# Antibody variants against a YqcC-like domain-containing protein

Target, a YqcC-like domain-containing protein: MKLLLVELKQQLKKYSLWQQHAPDAAALSSQQPFAVDTLEPQEWLQWIFIARMESLIEAGGDTPKGFEITPYFEEVWKLRPELAEVLTVLKQIDEAAK

Starting antibody Fv, with its heavy chain (HC) and light chain (LC) each numbered sequentially: VH: QVQLQESGPGLVKPSETLSLTCTVSGFTSGSYADHWVRQAPGKGLEWLGVISFLGMTFYNTPFTSRLTISVDTSKNQFSLKLSSVTAADTAVYYCARGDSSGNVHWGQGTLVTVSS VL: EIVLTQSPDFQSVTPKEKVTITCRASQSVDIFLHWYQQKPDQSPKLLIKHASTLESGIPSRFSGSGSGTDFTLTINSLEAEDAATYYCQQDWFYPGTFGQGTKLEIK

The two are predicted to dock like this:
């Protein structure tokens, strides 16, 4: 998991989807999966998924398993074929979570 | 008003698959996330998993090999399948929907008994 | 998994007294901690969201406080209808988890 998160960050940076400044606290407090009401897809990856996964890893606990996040990104990025490399890493993350 | 109703068999045999459907009525348009929660008799609440209207899923760790949650947006329904059940899976099963306004709507619960 | 530990497991209380229930998380959940009330044979009812925000329609005698790992539900001047089991729940990250519950009974 940890190495896949590093690669995901690199891919997000490669396609200019990585942000320097966090969204406001209200946007990060969404109760919706993927914060679909308040965050862009890449913002959820950076500020929720990667940040909280790394926090769990650093706390020494097991990472969450049995999740599938790729279907969301396949839908919202269906008109952006240049992001196929990002989707490949997301598929590897879903597979590692099995 | 948004209403959720669980439906399915109240009795399931050991080793078989428990299958439940939640039917949502009165729902307004927008994004949502659908949850399953259970409660064994005399015990606490146990979160099972969630599915979004776009098919994104997260399952509680003990259930990752046995649990499938699905959504049918055209029927305003979502479902639970739990395979290889034992008596430990006897519980009241609740469905719930979180809507885009931050409200959480609960069904009334349905008892499923796993017995020979 | 993030474990939520409630205290006490059970409390017998006199009407009009102040009741305090605590919830401790095994790691920080920031403010993503919620409180539910459940009466026998009923669905859980959301009381407090995000540690301290009172849900619409919930009496003002209920309040919540805390952040990070330590959270408190307070009932100021308990009423007979408040006899129930109370659960804390976190959704900071998946899987969402519940505390083991605190049962309140009226003396």
């Amino acid at each position: 998991m940890k190495l896949l998160l590093v690669e995901l960050k690199q891919q997000l940076k490669k396609y200019s989807l990585w942000q320097q400044h966090a969204p406001d606290a209200a946007a990060l407090s969404s109760q919706q999966p993927f914060a679909v009401d308040t965050l862009e897809p890449q913002e959820w990856l950076q500020w929720i998924f990667i940040a909280r996964m790394e926090s769990l890893i650093e706390a020494g606990g097991d990472t969450p398993k049995g999740f599938e996040i790729t279907p969301y990104f396949e839908e919202v990025w269906k008109l952006r074929p240049e992001l196929a490399e990002v989707l490949t890493v997301l598929k590897q993350i879903d597979e590692a979570a099995k | 008003q948004v209403q959720l109703q669980e439906s399915g068999p109240g009795l399931v045999k050991p080793s078989e698959t428990l299958s439940l459907t939640c039917t949502v009525s009165g729902f307004t348009s927008g994004s949502y996330a659908d949850h399953w929660v259970r409660q064994a008799p005399g015990k606490g609440l146990e979160w099972l998993g969630v599915i979004s209207f776009l098919g994104m899923t997260f399952y509680n760790t003990p259930f990752t090999s046995r649990l499938t949650i699905s959504v049918d947006t055209s029927k305003n329904q979502f479902s639970l399948k739990l395979s290889s059940v034992t008596a430990a899976d006897t519980a009241v099963y609740y469905c719930a929907r979180g809507d885009s306004s931050g409200n959480v709507h609960w069904g009334q619960g349905t008892l499923v008994t796993v017995s020979s | 998994e993030i474990v939520l530990t409630q205290s006490p497991d059970f409390q017998s209380v006199t009407p009009k007294e102040k009741v305090t229930i605590t919830c401790r998380a095994s790691q920080s959940v920031d403010i993503f901690l919620h409180w539910y009330q459940q009466k026998p044979d009923q669905s859980p009812k959301l009381l407090i969201k995000h540690a301290s925000t009172l849900e619409s329609g919930i009496p003002s005698r209920f309040s919540g406080s805390g952040s990070g790992t330590d959270f408190t539900l307070t009932i100021n001047s308990l009423e007979a209808e408040d006899a129930a089991t109370y659960y804390c729940q976190q959704d900071w990250f998946y899987p969402g988890t519940f505390g083991q519950g605190t049962k309140l009974e009226i003396k």

Every structure and binding effect described here is computed rather than measured.

## CDR-L1 and the rim of the interface

Problem 1. What happens when the starting design takes two replacements, HC Ser100 to Tyr in CDR-H3 and LC His34 to Ser in CDR-L1?

Solution. The pair is predicted to destabilize the complex greatly. HC Ser100 only grazes target Gln32 and Asp37, as LC His34 does target Gln31. The variant cannot be placed reliably on the target, so its contacts are unknown. Tyrosine may be too bulky here, but either replacement could be responsible. The starting design remains the current lead.

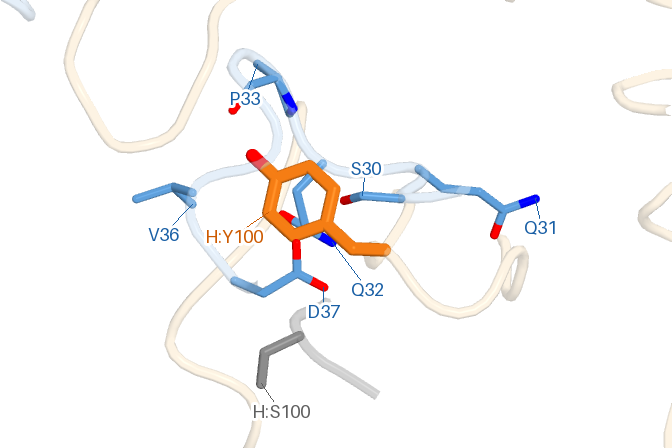
HC Ser100 to Tyr, overlaid on the earlier pose near target Gln31, Gln32 and Asp37, with the old side chain gray, the new one orange and target residues blue. Only one of the repeated predictions is pictured each time, with dashes for its possible hydrogen bonds; the description keeps to bonds found in a majority of the models.

Problem 2. How does the current lead respond to HC Ser31 to Arg in CDR-H1 with LC Gln27 to Gly in CDR-L1?

Solution. The variant comes out far behind in the prediction and is dropped. HC Ser31 brushes target Gln32 and Val36, while LC Gln27 skims the target helix at Ser55, Leu56 and Ala59. These faint contacts do not explain so large a loss, and the variant has no dependable bound model.

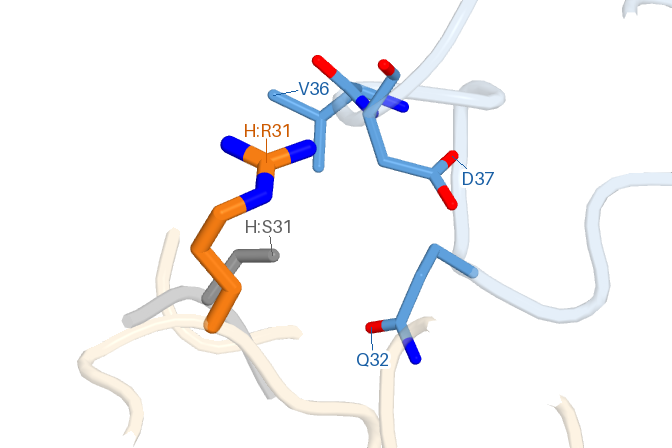
HC Ser31 to Arg, overlaid on the earlier pose beside target Gln32, Val36 and Asp37.

Problem 3. What follows from exchanging two rings, LC Phe32 to Tyr in CDR-L1 and LC Tyr94 to His in CDR-L3?

Solution. The modelled interaction gets much weaker, so neither is kept. LC Phe32 rests against target Ser29, and LC Tyr94 just reaches target Pro33 and Pro64. Both new rings are more polar, which may suit these surfaces less well, though their bound positions are uncertain.

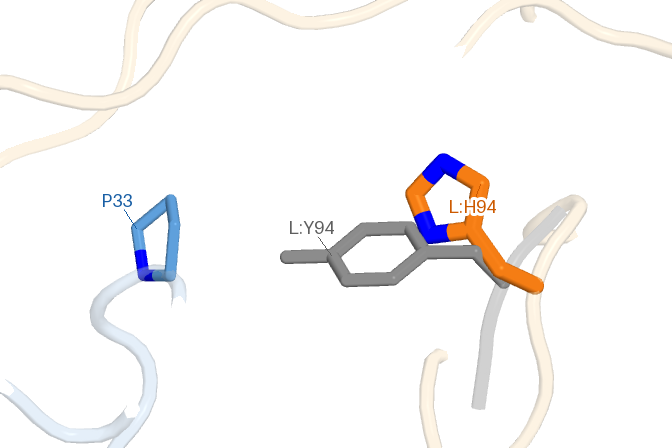
LC Tyr94 to His, overlaid on the earlier pose beside target Pro33.

Problem 4. How does HC Gly98 to Ala in CDR-H3 fare together with LC Phe32 to Gly?

Solution. The result is a large predicted loss, and the current lead stands. HC Gly98 has only marginal contact with target Gln32, while the LC replacement removes the ring lying against target Ser29. Lost packing is a plausible cause, but the trial neither separates the replacements nor yields a trustworthy pose.

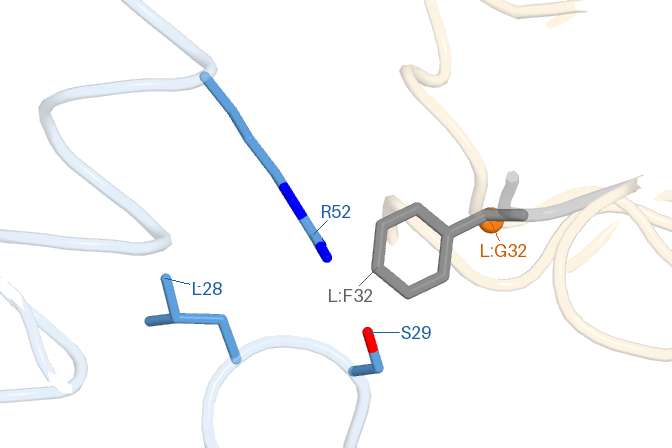
LC Phe32 to Gly, with target Leu28, Ser29 and Arg52.

## CDR-H2 and the CDR3 loops

Problem 5. What is the effect of HC Thr57 to Lys in CDR-H2 combined with HC Gly98 to Gln?

Solution. Together they are predicted to stabilize the complex greatly, and this variant becomes the current lead. HC Thr57 makes a backbone-to-backbone hydrogen bond with target Glu68. Lysine keeps that bond, lays its long side chain against the glutamate and pairs with its negative charge in a salt bridge. Where glycine offers no side chain, HC Gln98 hydrogen-bonds to the backbone of target Gln31 and leans on target Pro33.

Elsewhere, HC Ser31 gains a hydrogen bond to target Gln32, and LC Tyr94 settles against target Phe34. Both replacements add plausible interactions, so the credit belongs to the pair.

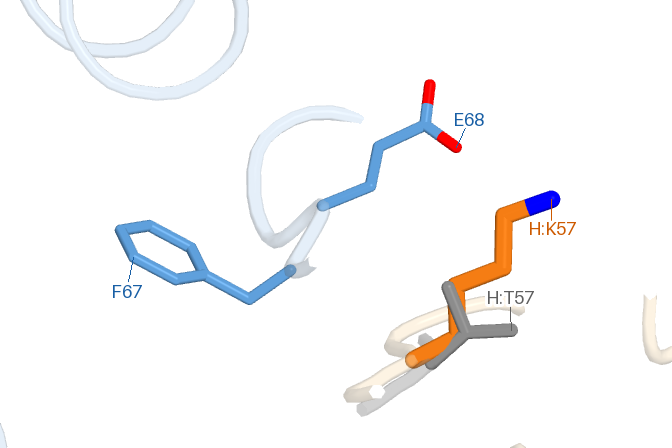
HC Thr57 to Lys, with target Phe67 and Glu68.

Problem 6. Where does a variant with HC Lys57 to Ile and, in CDR-L3, LC Trp92 to Phe stand against the current lead?

Solution. It falls far behind in the prediction and is set aside. Isoleucine cannot form the salt bridge to target Glu68. LC Trp92 covers target Arg52, Ser55 and Leu56, and its backbone hydrogen-bonds to that arginine. A smaller ring probably covers less of this helix, although no reliable pose is available to confirm it.

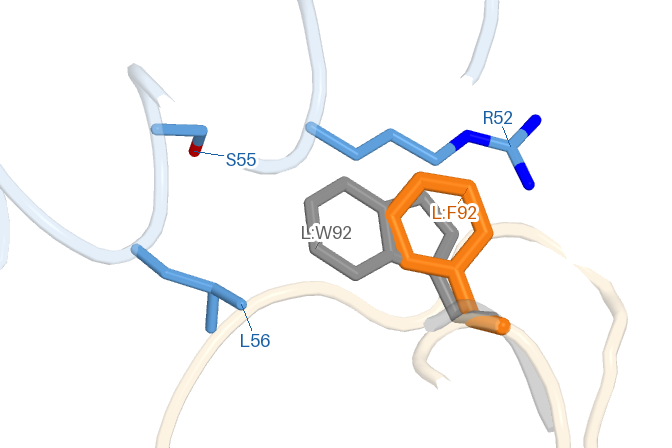
LC Trp92 to Phe, overlaid on the earlier pose against target Arg52, Ser55 and Leu56.

## The light-chain phenylalanines

Problem 7. What does LC Phe32 to Tyr do on its own?

Solution. It makes the modelled interaction much weaker, so phenylalanine stays. In the current lead, LC Phe32 contacts target Ser29 and Arg52. Tyrosine keeps both contacts and adds a hydrogen bond to the arginine, while framework residue HC Thr64 loses its contact with target Lys65. These changes do not readily explain the size of the loss. Burying the hydroxyl may cost more than its new bond returns.

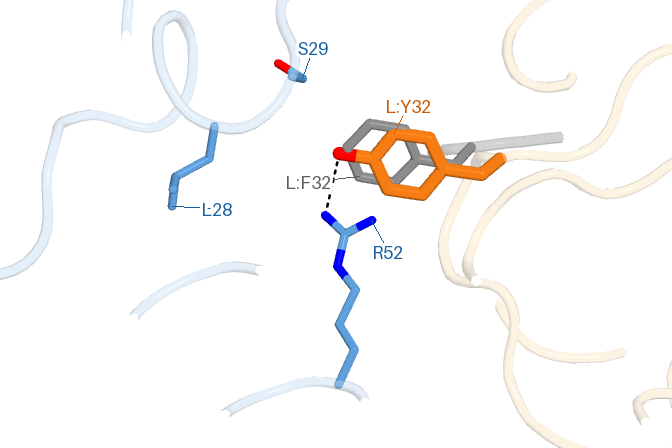
LC Phe32 to Tyr, with target Leu28, Ser29 and Arg52.

Problem 8. How does the prediction change with LC Phe93 to Ile in CDR-L3?

Solution. This replacement alone brings a large predicted loss and is not kept. LC Phe93 nestles among target Phe49, Arg52, Met53 and Leu56, a mostly hydrophobic helical patch. Isoleucine is hydrophobic too, yet the variant finds no convincing placement. The patch therefore seems to need the reach or flat face of the ring.

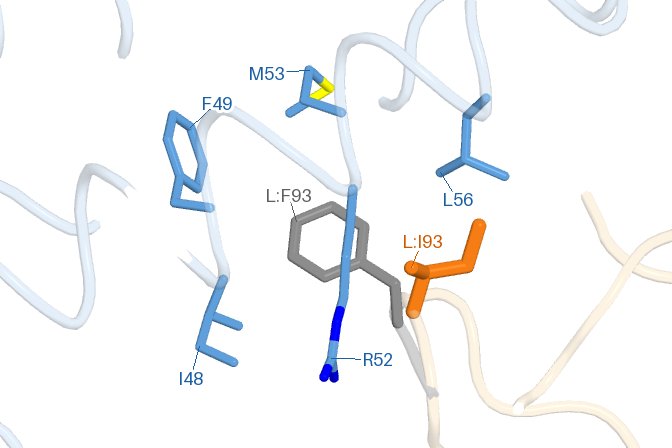
LC Phe93 to Ile, overlaid on the earlier pose among target Phe49, Arg52, Met53 and Leu56.

## Polar contacts and packing across both chains

Problem 9. What comes of pairing HC Ser31 to Tyr with HC Gln98 to Thr?

Solution. The prediction puts this variant far behind, leaving the current lead in place. HC Ser31 hydrogen-bonds to target Gln32, and HC Gln98 engages target Gln31 and Pro33. Both new residues can form hydrogen bonds, but tyrosine may be too long and threonine too short for the same partners. The bound model is too uncertain to tell.

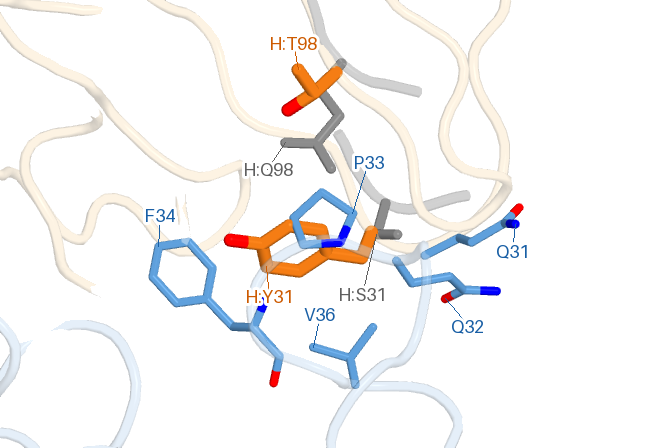
HC Ser31 to Tyr and HC Gln98 to Thr, overlaid on the earlier pose near target Gln31, Gln32 and Pro33.

Problem 10. What if HC Lys57 to Thr, which restores the starting residue, accompanies LC Trp92 to Phe?

Solution. The combination is predicted to destabilize the complex severely and is discarded. Threonine gives up the charge that pairs with target Glu68, and phenylalanine offers less surface to target Arg52, Ser55 and Leu56. The new contacts cannot be established. Like trial 6, this one removes the lysine and tryptophan together, so their separate contributions remain unknown.

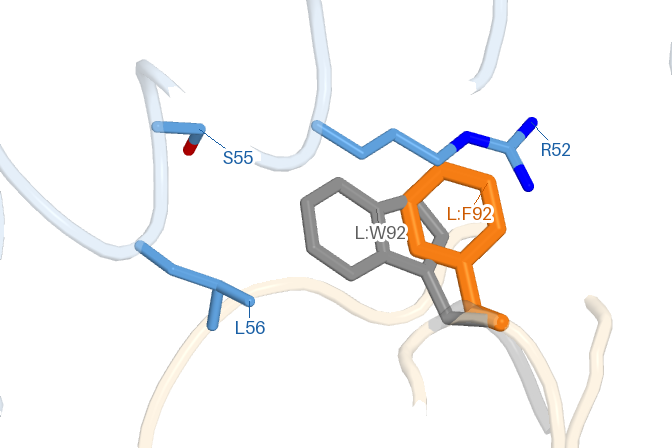
LC Trp92 to Phe, superimposed on the earlier pose with target Arg52, Ser55 and Leu56.

Problem 11. How do two aliphatic replacements perform, HC Phe58 to Ile in CDR-H2 and LC Phe93 to Leu?

Solution. The predicted loss is large, and both phenylalanines are retained. HC Phe58 lies against target Phe34, Phe67 and Ile69, while LC Phe93 occupies the patch around target Phe49 and Met53. No clear binding arrangement emerges without them. This fits the preference for a ring suggested by trial 8, but does not isolate the role of HC Phe58.

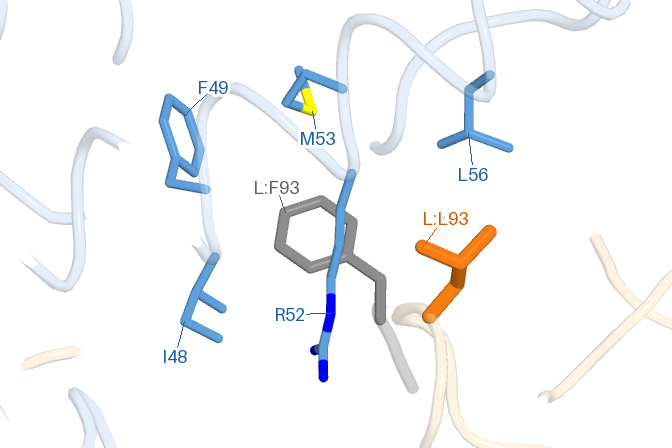
LC Phe93 to Leu, with target Phe49, Arg52, Met53 and Leu56.

Problem 12. What results from HC Met56 to Ile in CDR-H2 alongside LC Phe32 to Tyr?

Solution. The modelled interaction becomes far weaker, and the current lead is unchanged. The flexible HC Met56 fits among target Phe34, Trp44, Ile69 and Tyr72, where a branched isoleucine may sit poorly. The tyrosine already causes a large loss alone in trial 7. That variant still has a credible pose and this one does not, which hints at a further cost from isoleucine.

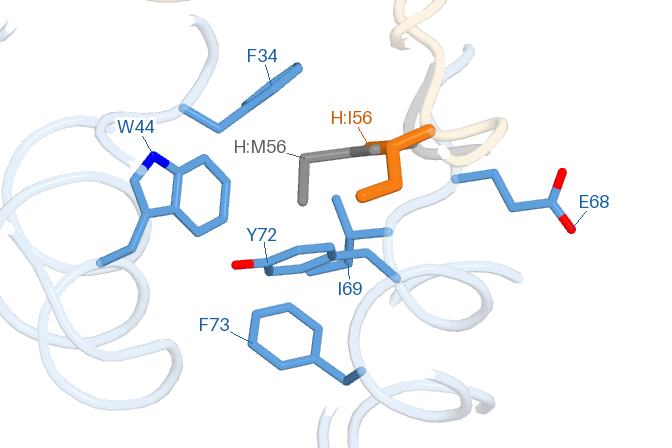
HC Met56 to Ile, overlaid on the earlier pose among target Phe34, Trp44, Ile69 and Tyr72.

## CDR-H1 and CDR-H2

Problem 13. What is the outcome of HC Ala33 to Glu in CDR-H1?

Solution. Glutamate is predicted to destabilize the complex greatly, so alanine stays. The methyl group of HC Ala33 sits against target Pro33. The variant's placement is unresolved, but a likely difficulty is putting a charged group beside a nonpolar ring that cannot compensate for lost water.

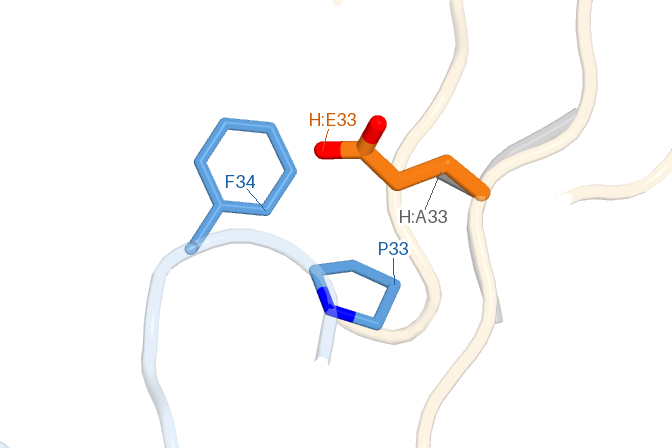
HC Ala33 to Glu, overlaid on the earlier pose beside target Pro33 and Phe34.

Problem 14. How does HC Phe53 to Asp in CDR-H2 compare with the current lead?

Solution. It comes out ahead in the prediction and becomes the current lead. Neither residue makes a persistent contact with the target, so contacts do not explain the gain. Aspartate may suit an exposed position or favor a useful loop shape.

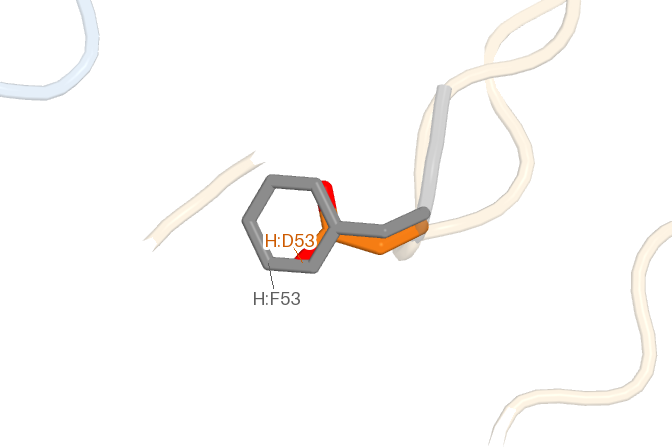
HC Phe53 to Asp, with no target residue close enough to be drawn.

Problem 15. With HC Asp53 in place, what does HC Ala33 to Trp do?

Solution. The modelled interaction stays about the same, and alanine is kept. Tryptophan preserves the contact with target Pro33 and extends to target Phe34, without evident benefit. Since so large a residue is tolerated, the loss with glutamate probably reflects charge more than size.

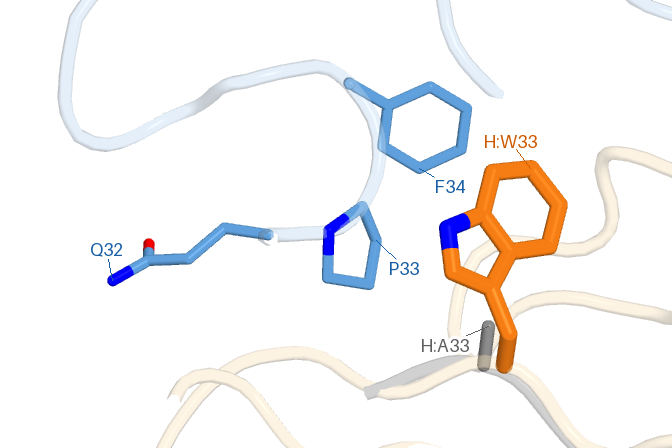
HC Ala33 to Trp, with target Gln32, Pro33 and Phe34.

## The whole interface

The best design in the series comes from trial 14 and carries HC Phe53 to Asp, HC Thr57 to Lys and HC Gly98 to Gln. It comes out far ahead of the start in the prediction, with moderate confidence in its modelled interface.

Final design: VH: QVQLQESGPGLVKPSETLSLTCTVSGFTSGSYADHWVRQAPGKGLEWLGVISDLGMKFYNTPFTSRLTISVDTSKNQFSLKLSSVTAADTAVYYCARQDSSGNVHWGQGTLVTVSS VL: EIVLTQSPDFQSVTPKEKVTITCRASQSVDIFLHWYQQKPDQSPKLLIKHASTLESGIPSRFSGSGSGTDFTLTINSLEAEDAATYYCQQDWFYPGTFGQGTKLEIK

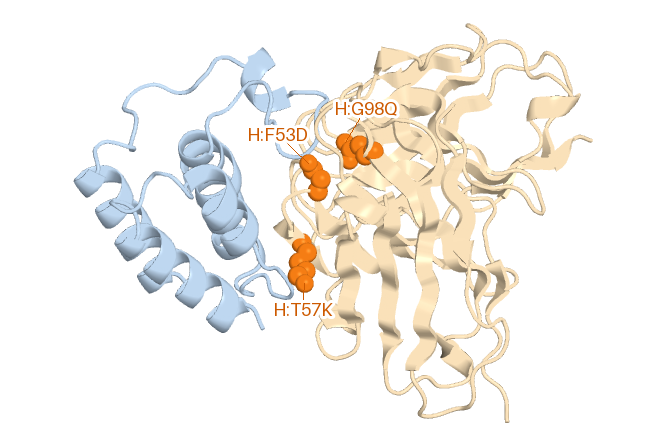
The final complex, with the target pale blue, the binder pale orange and side chains that differ from the start shown as orange spheres.

The predictions favor aromatic side chains against the target helix from Phe49 to Leu56. The evidence is clearest for LC Phe93, while LC Trp92 is tested only in paired replacements. A second hydrophobic surface, around target Phe34, Ile69 and Tyr72, is covered by HC Leu54, Met56 and Phe58, and appears suited to flexible nonpolar chains beside a ring.

They also favor a positive HC Lys57 opposite target Glu68 together with a long, neutral HC Gln98 against target Pro33. Phenylalanine is preferred to tyrosine at LC position 32, and aspartate to phenylalanine at HC position 53, away from steady contact. HC position 33 accepts either alanine or tryptophan.

The clearest things to avoid are a negative charge at HC position 33, an added hydroxyl on LC Phe32 and loss of the ring at LC position 93. Bulky replacements for HC Ser31 or Ser100 also look unfavorable, though only paired trials support this. An extra contact or hydrogen bond does not by itself ensure a predicted gain.